Side-chain swaps in a nanobody against a RovC-like domain

A tyrosine, with its broad ring and polar tip, stood out in one of the two helical stretches that formed the binding site, among leucines, methionines and charged residues. The target was a T6SS transcription factor RovC-like DNA binding domain-containing protein from Alphaproteobacteria, and the binder was a nanobody. Every structure and binding effect described here came from computation, with nothing measured.

Target sequence: MSQFLDEPPQSEGLTDYDREHMKLYLRLLDAARDGADWREAARILFGVDPDAEPTRYQRMHDTHLARARWMSETGYRLLANEKQPHQP

Starting nanobody: EVQLVESGGGLVQPGGSLRLSCAASGRTDDTFVMGWYRQAPGKGRELVAGIVSAVGHTGYADSVKGRFTISRDNAKNTLYLQMNSLRPEDTAVYYCAFLIADDGSSPPGYYTYWGQGTLVTVSS

The two are predicted to dock like this:
Amino acid sequence: MSQFLDEPPQSEGLTDYDREHMKLYLRLLDAARDGADWREAARILFGVDPDAEPTRYQRMHDTHLARARWMSETGYRLLANEKQPHQP
Amino acid sequence: EVQLVESGGGLVQPGGSLRLSCAASGRTDDTFVMGWYRQAPGKGRELVAGIVSAVGHTGYADSVKGRFTISRDNAKNTLYLQMNSLRPEDTAVYYCAFLIADDGSSPPGYYTYWGQGTLVTVSS
């Protein structure tokens, strides 16, 4: 799955979309911590031209970052609810 | 590949302390959250403590709050669990786990890597 939704699905727990895009969420958190502008993050991380549809792509960036922050704030509890998807 | 090795377990009297270590090697740069789990005899594995790598938020099971502290040393790529005021019900095999994001595998998602475990016995 390489396609990004305009907004991530919302849930009280992890969604399949979240699991498939966890690296995107990590990169968004890193970019925000480093003070990156949303246009730069959108171009690099979503692979879009933020100037082509600025309202849409800013919303895309902001909603995914908000989801990533939520996951970061609840990450410990997310582990408690996860089945083991792979074995070492 | 990620490898995790726990150490620091042992036999301790109630009220005592132990510090567990989990040394990580391999590809750990996309770690989202790290944690300690434990499994007592005849019981399922339970999450004890976790720390989110990006922001350092920590969380604990209610049964260990105020007694256990999770921490990490990024320079040594090592996760710690400081266990104080130990009780007999803390007796278990303790496992560390790293949840690592993986968008290059099929299916895409994440992997949880586990160590082999270290035994903690709390007995009077």
């Amino acid at each position: 799955m390489s396609q990004f939704l305009d907004e991530p699905p919302q849930s009280e727990g992890l969604t399949d979309y979240d699991r498939e895009h966890m690296k995107l969420y990590l990169r968004l958190l890193d970019a925000a911590r480093d003070g990156a502008d949303w246009r730069e993050a959108a171009r690099i991380l979503f692979g879009v031209d933020p100037d082509a549809e600025p309202t849409r792509y800013q919303r895309m960036h902001d909603t995914h970052l908000a989801r990533a922050r939520w996951m970061s704030e609840t990450g410990y509890r997310l582990l408690a609810n996860e089945k083991q998807p792979h074995q070492p | 590949e990620v490898q995790l090795v726990e150490s620091g377990g042992g036999l301790v009297q109630p009220g005592g302390s132990l510090r567990l270590s989990c040394a990580a090697s391999g590809r750990t740069d996309d770690t989202f959250v790290m944690g300690w789990y434990r499994q007592a005899p005849g019981k399922g594995r339970e999450l004890v403590a976790g720390i989110v790598s990006a922001v350092g938020h920590t969380g604990y099971a209610d049964s260990v709050k105020g007694r256990f502290t999770i921490s990490r040393d990024n320079a040594k790529n090592t996760l710690y669990l400081q266990m104080n005021s130990l009780r007999p019900e803390d007796t278990a095999v303790y496992y560390c786990a790293f949840l690592i994001a993986d968008d290059g595998s099929s299916p895409p998602g994440y992997y949880t890597y586990w160590g082999q475990g270290t035994l903690v016995t709390v007995s009077s």

Residues are numbered sequentially along each chain, without an antibody numbering scheme. Every swap was made in the binder, and each variant was compared with the parent, meaning the best design up to that point.

The first variant had proline in place of Ala54, a CDR2 residue that rested against the target's Leu29. Predicted affinity was essentially unchanged, and the parent stayed. Proline kept that contact, reached the target's Asp30 and made a backbone hydrogen bond to its Arg33. The loop apparently accepted a rigid residue here, but the extra contacts brought no evident benefit.

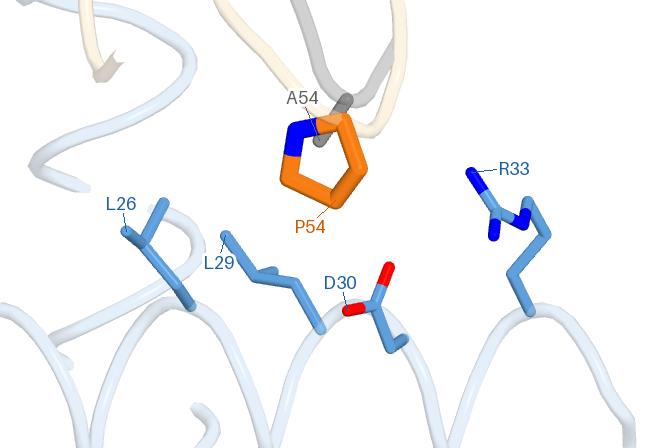
Proline in place of Ala54 near Leu29, Asp30 and Arg33, with the old side chain gray, the new one orange and target residues blue. Only one of the repeated predictions is pictured each time, with dashes for its possible hydrogen bonds; the text counts only contacts that most of the models share.

Next came alanine in place of Val33 in CDR1 and asparagine in place of Pro108 in CDR3. The valine had packed against the target's Leu79, while the proline only grazed its Met1 and Glu20. Predicted affinity rose sharply, and this variant became the parent. Ala33 still met Leu79, and Asn108 remained peripheral. The binder's Tyr37 and Leu99 gained contact with the target's Glu82, and Leu99 also with its Leu78. Losing a branched side chain or loosening CDR3 may have improved the seating, but neither swap could be credited alone.

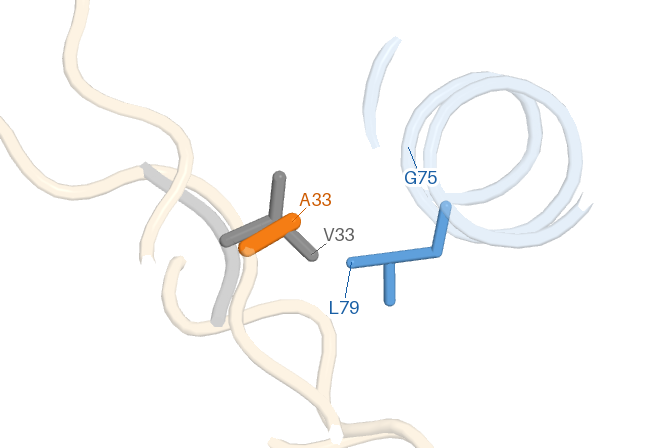
Alanine in place of Val33, beside the target's Gly75 and Leu79.

Phenylalanine in place of Met34 in CDR1 was paired with tyrosine in place of Asp103 in CDR3. Met34 had hardly reached the target's Leu79, whereas Asp103 lay against its Glu20, His21 and Lys23 and hydrogen-bonded to the backbone of its Met22 and Lys23. The variant ranked far worse, with no reliable binding pose. A small carboxylate suits backbone amides and a nearby lysine in a way tyrosine cannot, although the new ring at position 34 might also have disturbed the nanobody's core.

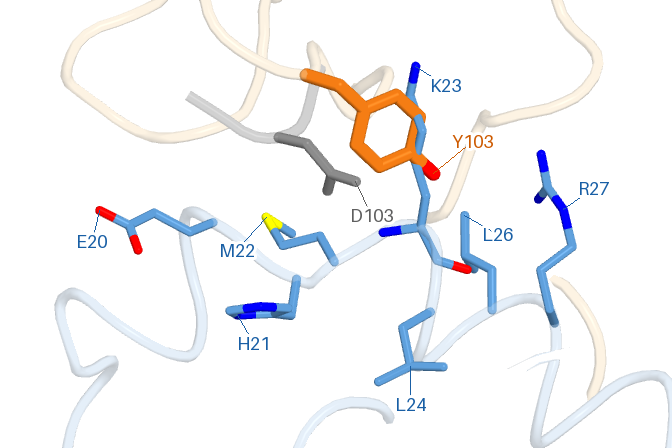
Tyrosine in place of Asp103, laid onto the parent's pose near the target's Glu20, His21, Met22 and Lys23.

Another variant carried threonine in place of Tyr111 and isoleucine in place of Thr112, both in CDR3. Tyr111 had no lasting target contact, while Thr112 touched and hydrogen-bonded to the target's Glu82. Predicted affinity held about level, so the parent was retained. Thr111 stayed clear of the target, and Ile112 packed against Glu82 without the hydrogen bond, suggesting that this bond was dispensable.

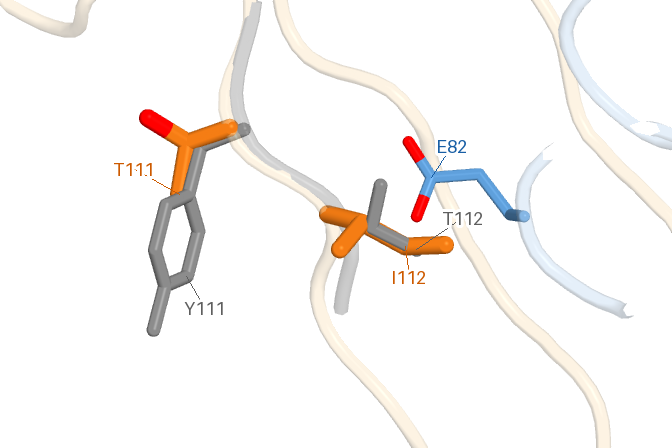
Isoleucine in place of Thr112 and threonine in place of Tyr111, with the target's Glu82.

Leucine was then put in place of both Asn108 and Tyr110 in CDR3. The asparagine had skimmed the target's Arg19 and Met22; the tyrosine packed against its Met22 and Leu78 and hydrogen-bonded to its Glu82. This variant underperformed in silico. Leu108 found the target's Leu14, but Leu110 retained only Met22. Leucine lacks tyrosine's reach and hydroxyl, a plausible cause, though the other swap may have contributed.

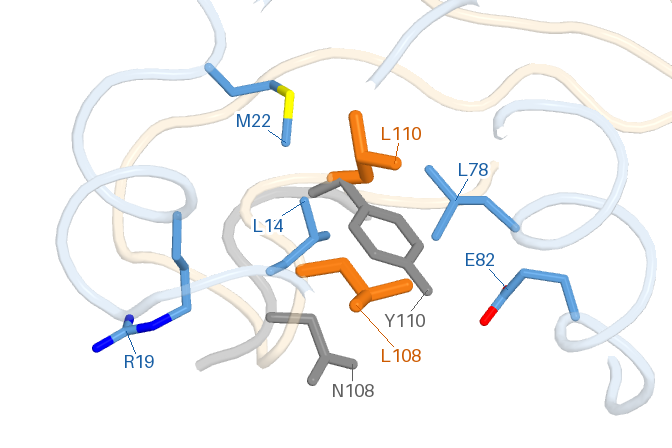
Leucine in place of Tyr110 and Asn108, with the target's Leu14, Met22, Leu78 and Glu82.

Serine in place of Ala33 in CDR1 came with serine in place of Gly50 in CDR2. The alanine had rested on the target's Leu79, and the glycine lay just within reach of its Tyr76 and Leu79. Predicted affinity decreased. Ser50 touched and hydrogen-bonded to Tyr76, but Ser33 had no stable contact, and the binder's Phe32, Tyr37 and Val52 each lost some packing. Hydroxyls may have been poorly suited to this largely nonpolar patch, even with a new hydrogen bond.

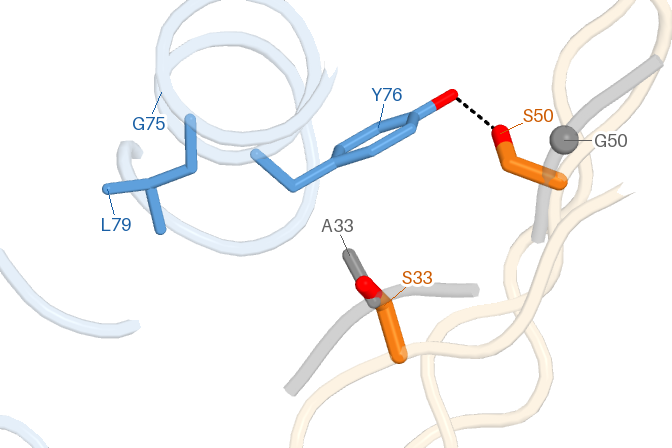
Serine in place of Gly50 and Ala33, near the target's Gly75, Tyr76 and Leu79.

Phenylalanine in place of Tyr110 removed just the hydroxyl from the residue that touched the target's Met22 and Leu78 and bonded to its Glu82. Predicted affinity was lower. The ring kept only Met22, and the binder's Phe32 lost the target's Met22 and Leu26, despite new backbone hydrogen bonds elsewhere. Because this swap stood alone, it implicated the hydroxyl, which probably held the ring in position by bonding to the glutamate.

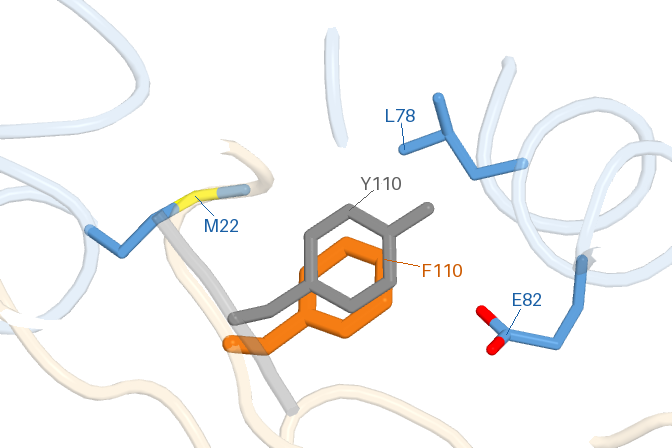
Phenylalanine in place of Tyr110, with the target's Met22, Leu78 and Glu82.

Valine in place of Ser53 in CDR2 was combined with isoleucine in place of Thr112. The serine had no regular partner, and the threonine was hydrogen-bonded to the target's Glu82. The variant ranked better and took over as parent. In a shifted pose, Val53 merely brushed the target's Arg33, while Ile112 packed against its Ala80 and Gln84 and made a backbone hydrogen bond to its Gln87. The binder's Phe32 gained the target's Tyr25, Leu29 and Ser72 while releasing Leu78. Better burial of that ring may explain the gain. Ile112 had appeared earlier in a neutral pair, so Val53 or the combination may have mattered.

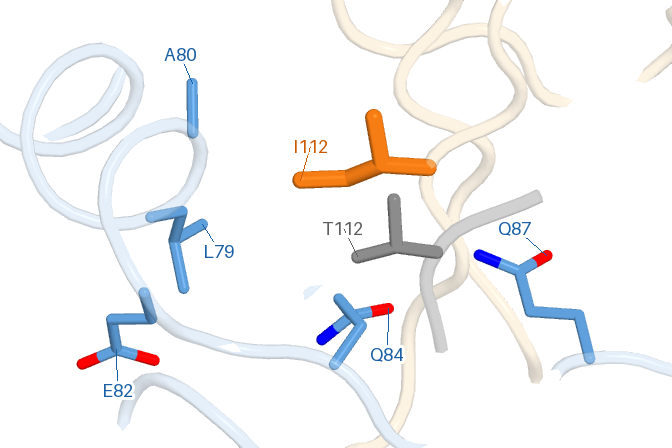
Isoleucine in place of Thr112, among the target's Ala80, Glu82, Gln84 and Gln87.

Proline in place of Ala101 altered a CDR3 residue that sat against the target's Met22 and Lys23. Predicted affinity fell steeply. Proline kept both contacts, but the pose moved, and the binder's Phe32 lost the target's Tyr25, Leu29 and Ser72. The added bulk or backbone constraint probably did not fit so close to the helix.

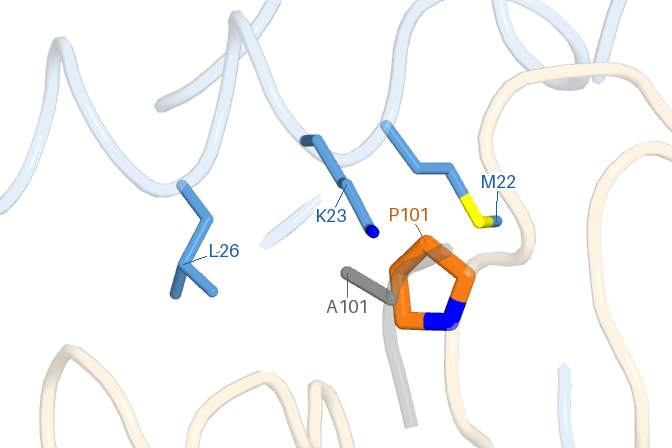
Proline in place of Ala101, against the target's Met22, Lys23 and Leu26.

Tyrosine in place of Phe32 in CDR1 was tried with aspartate in place of Gly109 in CDR3. Phe32 had nestled among the target's Met22, Tyr25, Leu26, Leu29, Met71, Ser72 and Tyr76, while Gly109 lightly touched its Arg19, Glu20 and Met22. Predicted affinity was much lower, and no trustworthy pose emerged. Burying a hydroxyl in a greasy pocket could have been costly, as could replacing a flexible glycine with an acid near Glu20.

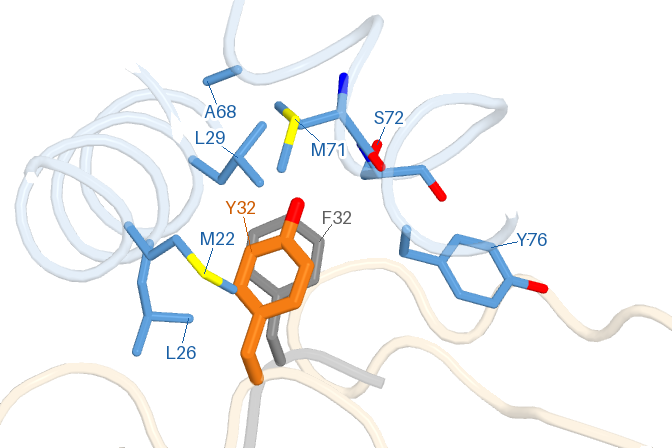
Tyrosine in place of Phe32, surrounded by the target's Met22, Leu26, Leu29, Met71, Ser72 and Tyr76.

A further variant had serine in place of Tyr110 and leucine in place of Tyr111. In this parent, Tyr110 packed against the target's Arg19, Met22, Leu79 and Gln84 and hydrogen-bonded to its Glu82 and Gln84, which Tyr111 only grazed. The variant ranked much worse. The pose shifted, with Ser110 bonding to the backbone of the target's Arg19 and Leu111 touching its Pro85. Serine offered a hydroxyl but was probably too short to span the two helical stretches as tyrosine had.

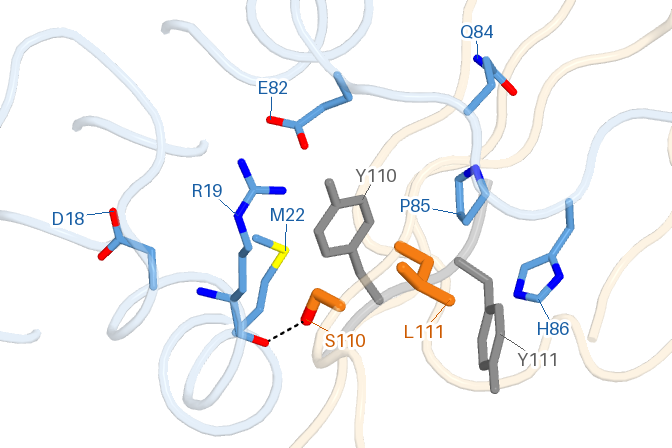
Serine in place of Tyr110 and leucine in place of Tyr111, with the target's Arg19, Met22, Glu82, Gln84 and Pro85.

Valine in place of Ala101 was joined by lysine in place of Asn108. The alanine had contacted the target's Met22 and Lys23, and the asparagine sat at the fringe of its Arg19 and Glu20. A large decrease in predicted affinity followed. Val101 kept the old contacts and Lys108 formed a salt bridge with the target's Glu82, but the binder shifted and its Phe32 lost the target's Met22, Tyr25 and Leu26. Together with the proline result, this suggested little spare room at position 101, though the lysine could have shared responsibility.

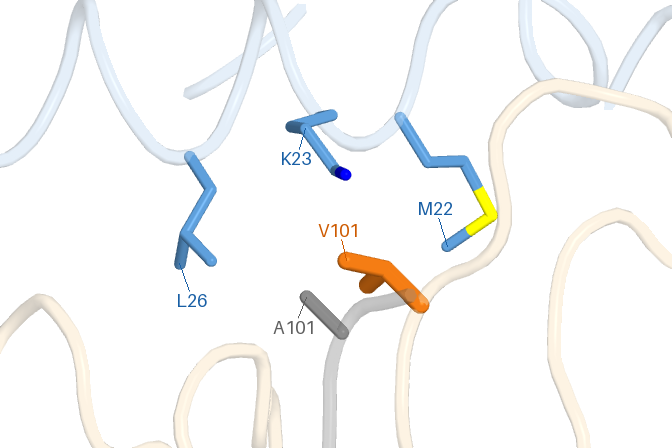
Valine in place of Ala101, next to the target's Met22, Lys23 and Leu26.

Methionine in place of Ala33 lengthened a side chain that by now rested on the target's Tyr76. The variant ranked about the same, leaving the parent in place. Met33 kept Tyr76 and added the target's Ala80, and the binder's His57 gained a hydrogen bond to Tyr76, while its Phe32 lost the target's Tyr25, Leu29 and Ser72. Gains and losses may have cancelled, so small size was apparently not essential here.

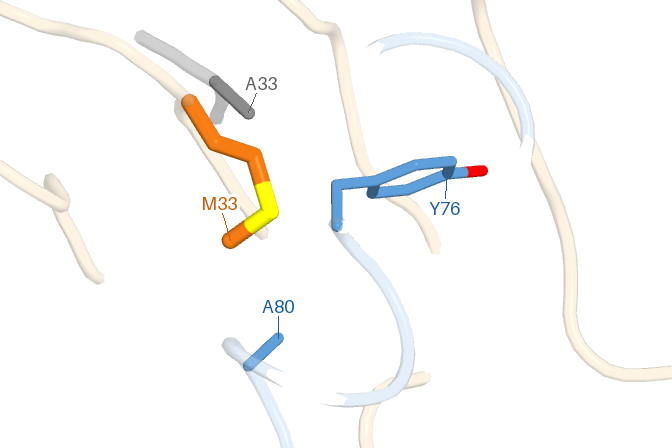
Methionine in place of Ala33, with the target's Tyr76 and Ala80.

Tyrosine in place of Leu99 and isoleucine in place of Asn108 were tested together in CDR3. Leu99 had packed against the target's Leu79, while Asn108 scarcely touched its Arg19 and Glu20. This variant underperformed in silico by a wide margin. Tyr99 reached both Leu79 and the target's Glu82, and Ile108 stayed marginal, but the pose changed and the binder's Phe32 lost the target's Tyr25, Leu29 and Met71. The larger ring may have crowded a snug leucine pairing, although its effect was not isolated.

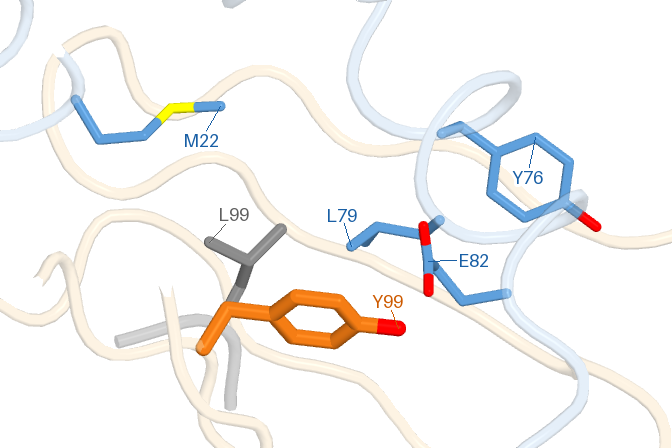
Tyrosine in place of Leu99, near the target's Met22, Tyr76, Leu79 and Glu82.

Threonine in place of Val55 changed a CDR2 residue in slight contact with the target's Leu29 and Ser72. Predicted affinity increased, making this the new parent. Thr55 packed against Leu29, with no other contact changes noted. Threonine keeps valine's branched shape while trading a methyl for a hydroxyl, which may have suited a partly exposed position.

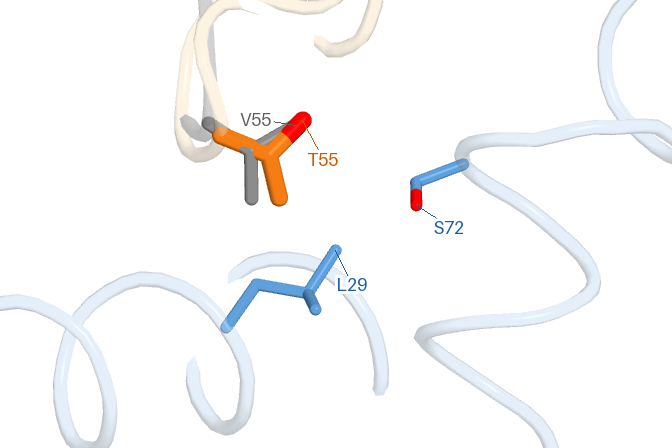
Threonine in place of Val55, beside the target's Leu29 and Ser72.

Proline in place of Ser105 in CDR3 accompanied phenylalanine in place of Tyr110. Ser105 had no persistent target contact, whereas Tyr110 touched the target's Arg19, Met22 and Leu79 and hydrogen-bonded to its Glu82. Predicted affinity fell a long way. Pro105 remained unengaged, Phe110 held only Met22, and the binder's Phe32 lost the target's Tyr25 and Ser72. The missing hydroxyl was again a likely cause, perhaps compounded by a stiffer loop.

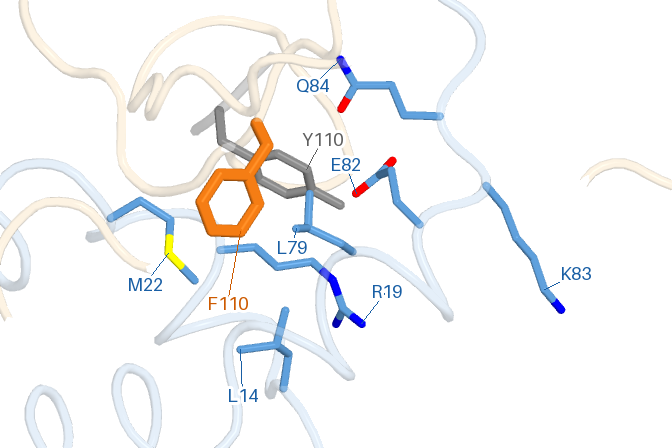
Phenylalanine in place of Tyr110, with the target's Arg19, Met22, Leu79 and Glu82.

Threonine was put in place of both Ile100 and Tyr111, CDR3 residues without consistent target contacts. The variant ranked worse. Thr100 stayed off the target and Thr111 just brushed its Gln87, but the binder's Asp103 lost its salt bridge to the target's Lys23. The swapped residues' own contacts did not explain the result; an indirect change in loop shape was possible.

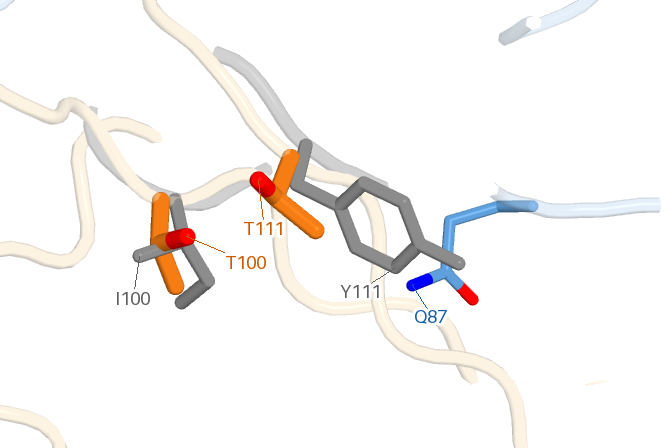
Threonine in place of Tyr111 and Ile100, with the target's Gln87.

The best design overall was the Thr55 variant, which also carried Ala33, Val53, Asn108 and Ile112. It ranked far better than the starting nanobody, and its interface was predicted with confidence.

Final nanobody: EVQLVESGGGLVQPGGSLRLSCAASGRTDDTFAMGWYRQAPGKGRELVAGIVVATGHTGYADSVKGRFTISRDNAKNTLYLQMNSLRPEDTAVYYCAFLIADDGSSPNGYYIYWGQGTLVTVSS

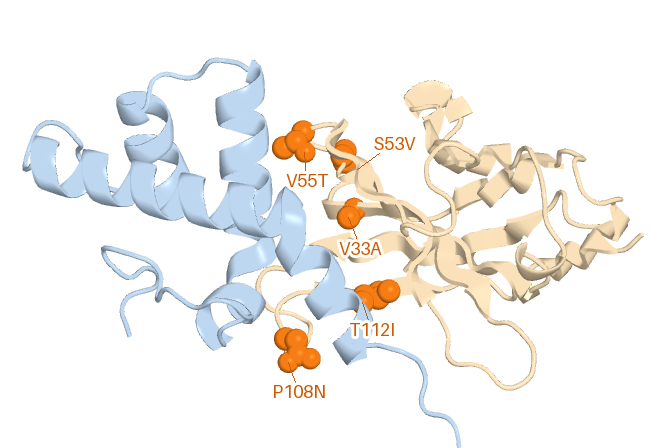
The final complex, with the target pale blue, the binder pale orange and side chains that differ from the start as orange spheres.

The predictions favored a binder that engaged both helical stretches. Its Phe32 filled the mostly nonpolar pocket lined by the target's Met22, Tyr25, Leu26, Leu29, Met71, Ser72 and Tyr76. Its Tyr110 supplied both a ring for the target's Met22 and Leu79 and a hydroxyl for Glu82. The binder's acidic Asp30 and Asp103 paired with the target's Lys23, its small Ala101 fitted against Met22 and Lys23, and its aliphatic Leu99 and Ile112 met the target's Leu79 and Ala80, respectively. Threonine was preferred to valine at binder position 55, while position 33 accepted alanine or methionine and position 54 alanine or proline.

The predictions argued most clearly against removing the hydroxyl of the binder's Tyr110 or putting proline at its position 101. Paired swaps also cautioned against more bulk at binder positions 99 and 101, hydroxyls at 32, 33 or 50, and an aromatic ring in place of Asp103. A new hydrogen bond or salt bridge was not enough to raise predicted affinity when the packing around it was disturbed.